# Shaping a helical minibinder against hemerythrin

The target is hemerythrin from Paramagnetospirillum kuznetsovii, a member of a family of helical iron-binding proteins. The binding site runs along its helices and mixes hydrophobic, polar and charged side chains. Our 76-residue minibinder meets it with helices 1 and 3.

Target sequence: MQSIQWDPSFSVGIAKLDDDHKKLIQLINSLYEAWNLGKDGLVIGSLFDALQVYTDSHFQREEAVLLALEYDRMPQQQHAHACLVGALQNFRTRYLAGGQATKPTAEMNAFLRSWLLDHILTEDLMYRALLASPESLALFDPYRLDL

Starting binder: SSELAVRRFERDANLMIRVAARSSPELAEQLRQILARFKAEYERLRATMSFRDVFDRVMEYNSQLDEKYWRWFQSQ

In silico complex, binder last:
Amino acid sequence: MQSIQWDPSFSVGIAKLDDDHKKLIQLINSLYEAWNLGKDGLVIGSLFDALQVYTDSHFQREEAVLLALEYDRMPQQQHAHACLVGALQNFRTRYLAGGQATKPTAEMNAFLRSWLLDHILTEDLMYRALLASPESLALFDPYRLDL
Amino acid sequence: SSELAVRRFERDANLMIRVAARSSPELAEQLRQILARFKAEYERLRATMSFRDVFDRVMEYNSQLDEKYWRWFQSQ
């Protein structure tokens, strides 16, 4: 089992967005476990549906924060998010076709880990310094999401 | 802009509703009712809402949708 553990270095500095990432980690780990246990395609499909729902919701919250900050790389962030959603949908189609779940392979496990961690480490950390700046913290201090 | 934030929220809410309908028409209807309340509130108050006001309402309704879906999902 290729579980992902939360690491403090994954934090983007806003508790609600960090909680989103933790929830996504939980869903990916549950998907790994369900595959390893040979759960049927309805269970696997349900986990994929939840993963897609929370991915979209997380991206919405993240983009709402970045819009409030007038983040100048917003088009790049939105494009990266669209690509990640598309990659997740393609992955689902490839490995859950015909109502049957394919047993996990090293490729499938590496995809889900990379999909989440590359999002955090390549896109989200680009705005982390902006969110952590004294100017941004002062702007958002009475408005911290779930603080 | 406020219109962009609202359009994104509505698009994502509708996607959540479509996904929910695969498994629970009842959940999908409850989610539709939450989205409808947001749209009615926004239409009524949009002329007086700042971007900060819109941001707050989008985040509040997004949290309501997420909580409803998460509670349903965990009860399965």

Every structure and binding outcome here is a computer prediction, not a measurement. Each round makes substitutions in the binder and compares the variant with the best design so far.

## Helix 3 and the target's C-terminal end

Q: What is the expected affinity change for F55M?

A: None to speak of. Phe55, on helix 3, packs against target Ala64, Val65 and Leu145, while methionine keeps only Ala64. A flexible hydrophobic side chain seems to cover enough of this patch. We stay with the starting design.

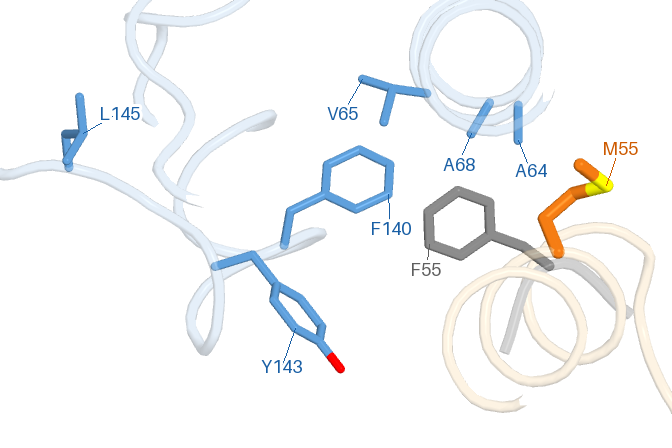
F55M near target Ala64, Val65 and Leu145, with the old side chain gray, the new one orange and target residues blue. Each close-up shows one of several predicted models, with close polar atoms joined by dashes; some don't hold up in repeat predictions, and the text doesn't count them.

Q: Would R52K be a gain or a loss for binding?

A: A predicted gain. Arg52 just brushes target Leu139 and Tyr143, and lysine, also positive, brushes only Leu139. Elsewhere, binder Trp70 picks up target Gln26, but that also happened with F55M, so the contacts offer no clear explanation. R52K is carried forward.

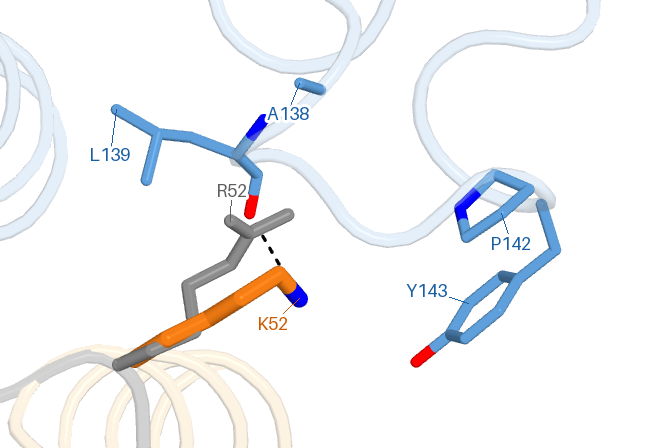
R52K beside target Leu139 and Tyr143.

## The surface from target Ala50 to Arg61

Q: Does N62R cost us anything in binding?

A: Yes, predicted binding drops sharply. Asn62, midway along helix 3, hydrogen-bonds to target Arg61, whereas the arginine variant finds no reliable binding position. A long, positive side chain may be hard to accommodate in this design's surroundings. We keep Asn62.

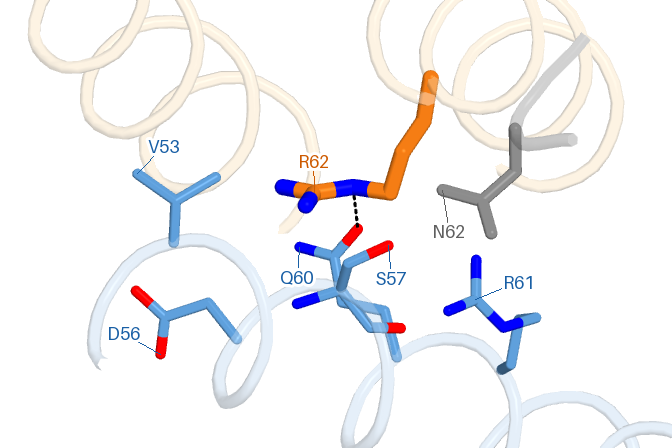
N62R near target Ser57, Gln60 and Arg61.

Q: How is affinity expected to change with F9L?

A: It is predicted to fall steeply. Phe9, on helix 1, only grazes target Gln60, yet with leucine the complex cannot be modelled with confidence. So light a contact hardly explains this; perhaps the ring supports the binder's own fold. Phe9 stays.

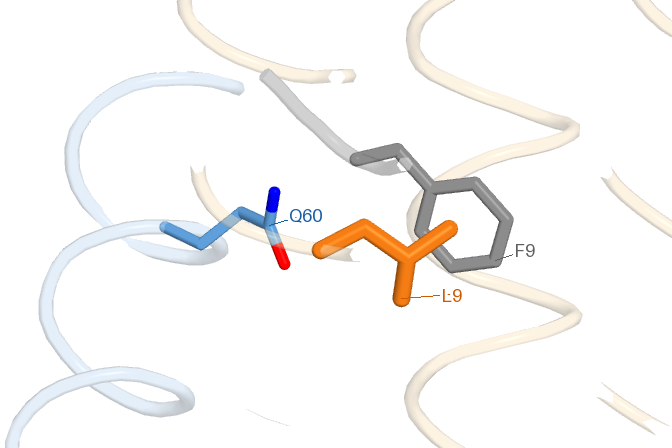
F9L next to target Gln60.

Q: Would Y69I be a gain or a loss?

A: A loss, as modelled. Tyr69, late in helix 3, lies against target Ala50 and Val53. Isoleucine touches Val53 and Tyr54 instead, and binder Trp70 stops packing against Tyr54. The broad ring probably covers this hydrophobic patch better, and we retain it.

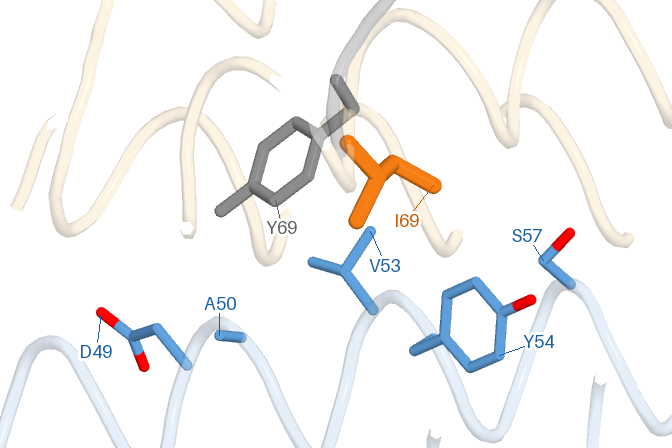
Y69I among target Ala50, Val53 and Tyr54.

Q: Do V19L and D56E together cost us anything?

A: Yes, some predicted binding is lost. On helix 1, Val19 packs against target Asp49 and Val53, and the larger leucine trades Asp49 for Gln52. On helix 3, neither Asp56 nor Glu56 holds a steady contact here. Binder Phe55 also loses target Ala68. Either substitution could be responsible, and both are dropped.

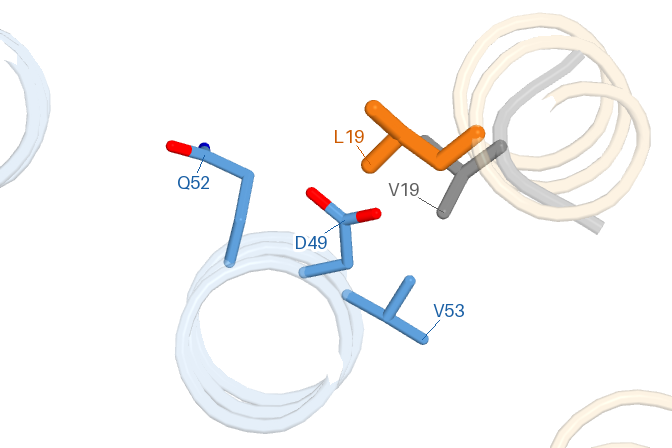
V19L near target Asp49, Gln52 and Val53.

Q: What is the expected affinity change for M16T with N62R?

A: An increase. On helix 1, the smaller threonine keeps methionine's contact with target Val53. Arg62 gives up asparagine's hydrogen bond to target Arg61, forms one with Ser57, and lies against Ser57 and Gln60.

N62R alone fared very badly, so its effect depends on position 16, possibly because a shorter side chain there leaves room for it. Without a variant carrying only M16T, we cannot divide the credit. Both join the best design so far.

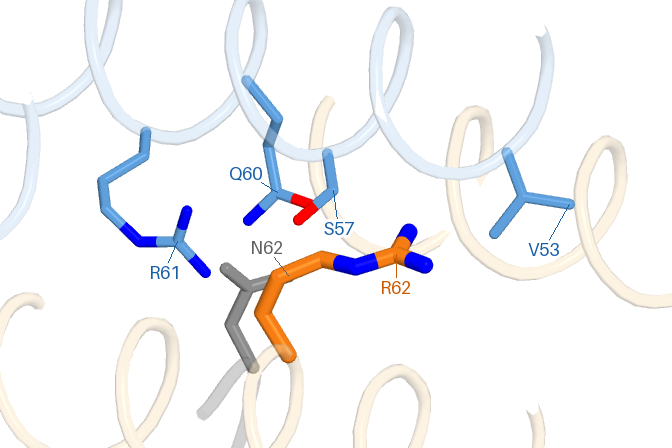
N62R near target Ser57, Gln60 and Arg61.

## Along helix 1

Q: Would A5L be a gain or a loss?

A: A computed gain. Ala5 makes no lasting contact, but leucine reaches target Ala64 and Leu67, plausibly burying more hydrophobic surface. Farther away, binder Tyr69 adds target Tyr54, and binder Trp70 adds target Gln26. We carry A5L forward.

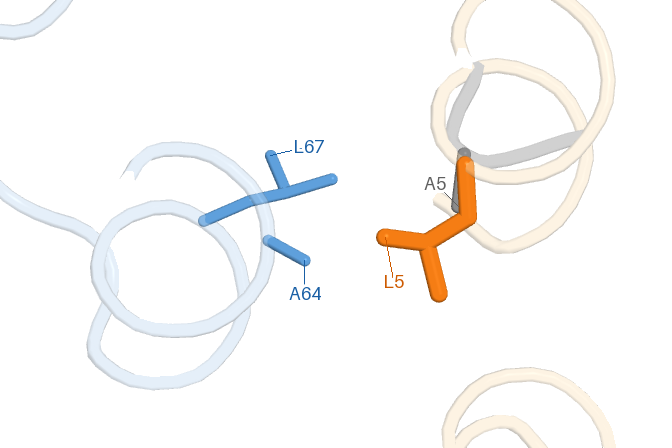
A5L beside target Ala64 and Leu67.

Q: Do S1D and L4F cost us anything?

A: No, predicted binding holds. Position 1, in the binder's terminal loop, only skims target Leu67 as either serine or aspartate. Phe4 packs against Leu67 just as Leu4 does, so the ring finds no new partner. Neither substitution is adopted.

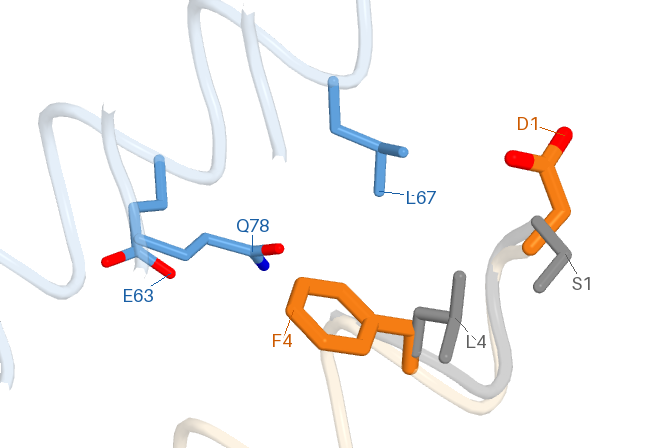
S1D and L4F near target Glu63 and Leu67.

Q: What affinity change is expected for R22N?

A: Hardly any. Arg22 forms a salt bridge with target Asp49 but also sits near the positive target Arg92. The short, neutral asparagine engages neither, so losing an attraction and a repulsion may roughly cancel. Arg22 remains.

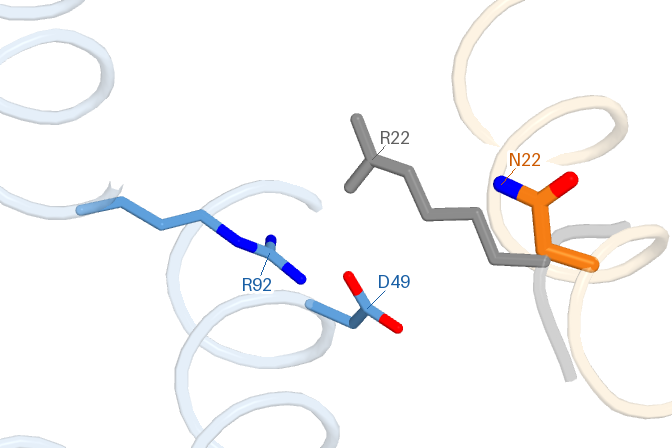
R22N near target Asp49 and Arg92.

## The face of helix 3 and the tip of helix 1

Q: Would F55L with D66N be a gain or a loss?

A: A large predicted loss. Phe55 now sits among target Ala64, Val65, Phe140 and Tyr143. Asp66 packs against target Tyr54, shares a backbone hydrogen bond with it, hydrogen-bonds to Ser57 and forms a salt bridge with Arg61. The variant has no dependable binding arrangement.

Neutral asparagine cannot make that salt bridge, and methionine was tolerated at position 55, which casts suspicion on D66N. Branched leucine could also fit poorly, though, and this round cannot separate them. We take neither.

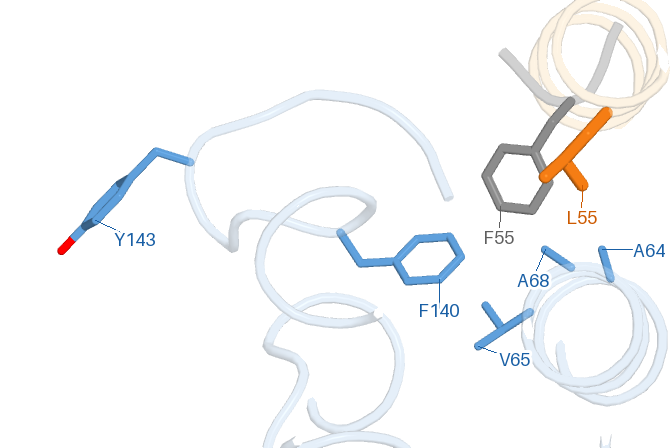
F55L among target Ala64, Val65, Phe140 and Tyr143.

Q: Does R62K cost us anything?

A: Yes, modelled binding weakens. Arg62 rests against target Ser57 and Gln60. Lysine hydrogen-bonds to both, but also brings its charge close to target Arg61. Meanwhile, binder Leu5 loses target Leu67, and binder Phe9 loses target Gln60. Repulsion and lost packing may outweigh the new bonds, which include a salt bridge from binder Asp56 to target Arg144. Arg62 stays.

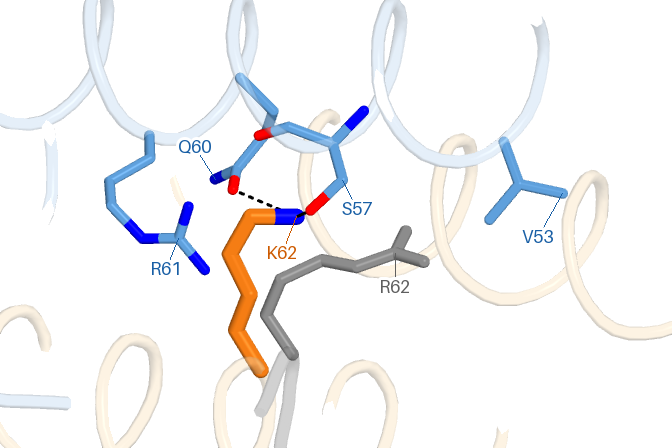
R62K near target Ser57, Gln60 and Arg61.

Q: What is the expected affinity change for Y69L?

A: A large decrease. Tyr69 spans target Ala50, Val53 and Tyr54, while leucine reaches only Val53. Binder Trp70 loses its backbone hydrogen bond with Tyr54, and binder Arg8 and Phe9 come away from target Gln60. As with isoleucine, a smaller aliphatic side chain seems unable to replace the ring. We keep tyrosine.

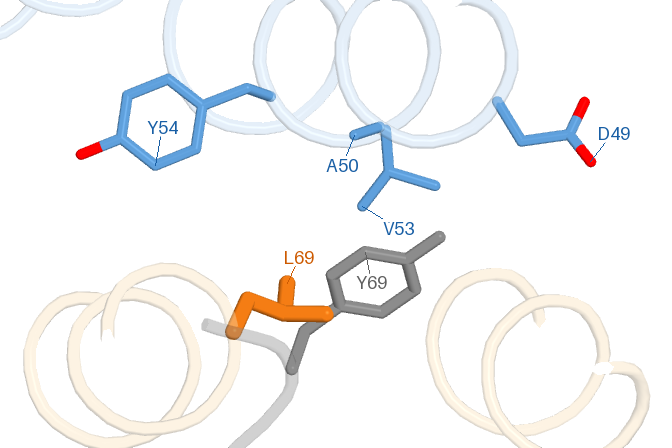
Y69L near target Ala50, Val53 and Tyr54.

Q: Would L4M be a gain or a loss?

A: Neither, in the prediction. Methionine packs against target Leu67, as leucine does, suggesting that this edge of the interface accepts various hydrophobic shapes. Leu4 remains.

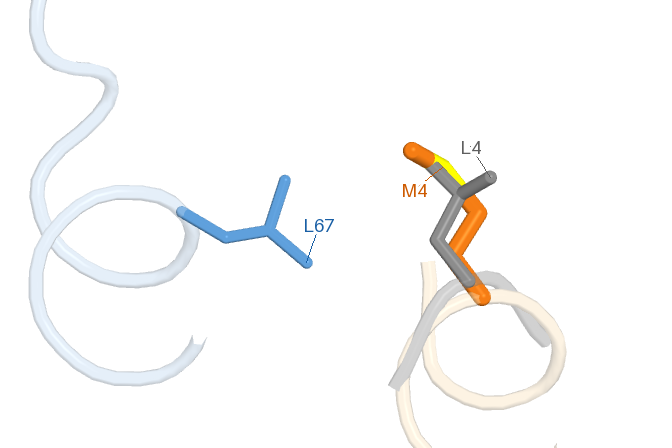
L4M beside target Leu67.

Q: Does F55Y cost us anything?

A: No, computed binding is about level. Tyrosine keeps phenylalanine's contacts with target Ala64, Val65 and Phe140 but loses Tyr143, and its hydroxyl gains no hydrogen bond to the target. We stay with Phe55.

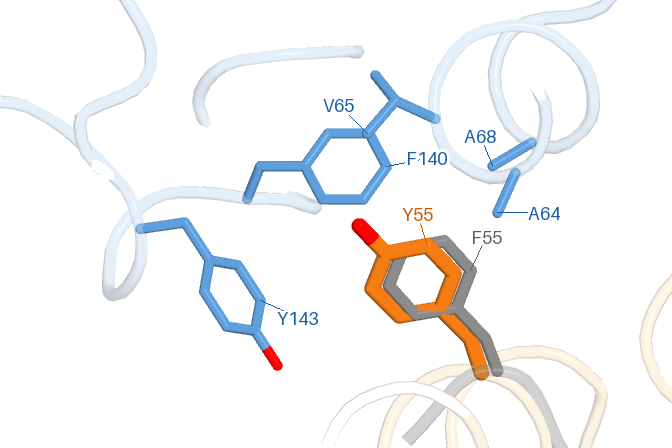
F55Y among target Ala64, Val65, Phe140 and Tyr143.

Q: What affinity change is expected for M59F?

A: A steep decrease. Met59, on helix 3, packs against target Arg61, and with phenylalanine no convincing complex emerges. A rigid ring may not fit where a flexible chain can bend around its neighbours. Met59 stays.

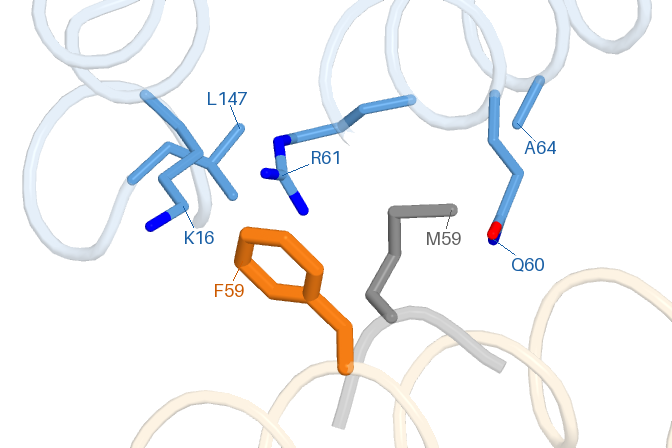
M59F, laid onto the earlier design's pose, near target Lys16, Gln60, Arg61 and Ala64.

## The whole interface

The best design overall carries A5L, M16T, R52K and N62R. It is predicted to bind far better than the starting design, with a confidently modelled interface.

Final binder: SSELLVRRFERDANLTIRVAARSSPELAEQLRQILARFKAEYERLRATMSFKDVFDRVMEYRSQLDEKYWRWFQSQ

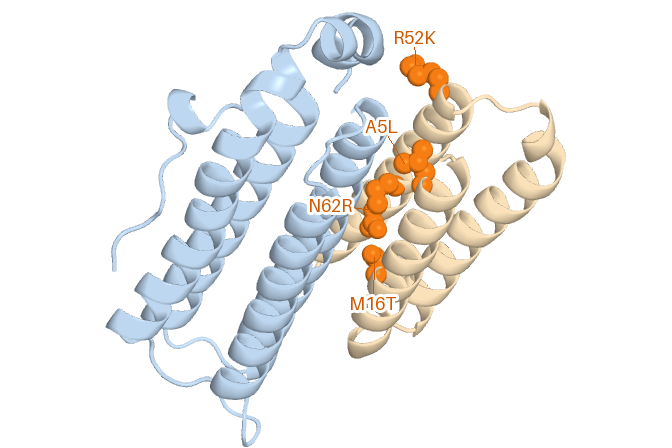
The final complex, with the target pale blue, the binder pale orange and side chains that differ from the start as orange spheres.

The predictions favor hydrophobic cover at both ends of the site. At one end, binder Leu5 reaches target Ala64 and Leu67, position 4 accepts leucine, methionine or phenylalanine, and position 55 accepts phenylalanine, tyrosine or methionine. At the other, binder Tyr69 covers target Ala50, Val53 and Tyr54, flanked by the binder's Trp70 and Phe73, which were never varied.

In the polar middle, around target Ser57, Gln60 and Arg61, they favor binder Arg62 paired with Thr16, alongside flexible Met59 and acidic Asp66, although position 66 was never changed alone. Lysine is preferred to arginine at binder position 52, while Arg22 appears dispensable.

The predictions argue against leucine or isoleucine at binder position 69, leucine at 9, phenylalanine at 59, lysine at 62, and Arg62 while Met16 remains. They also disfavor two pairs: V19L with D56E, and F55L with D66N.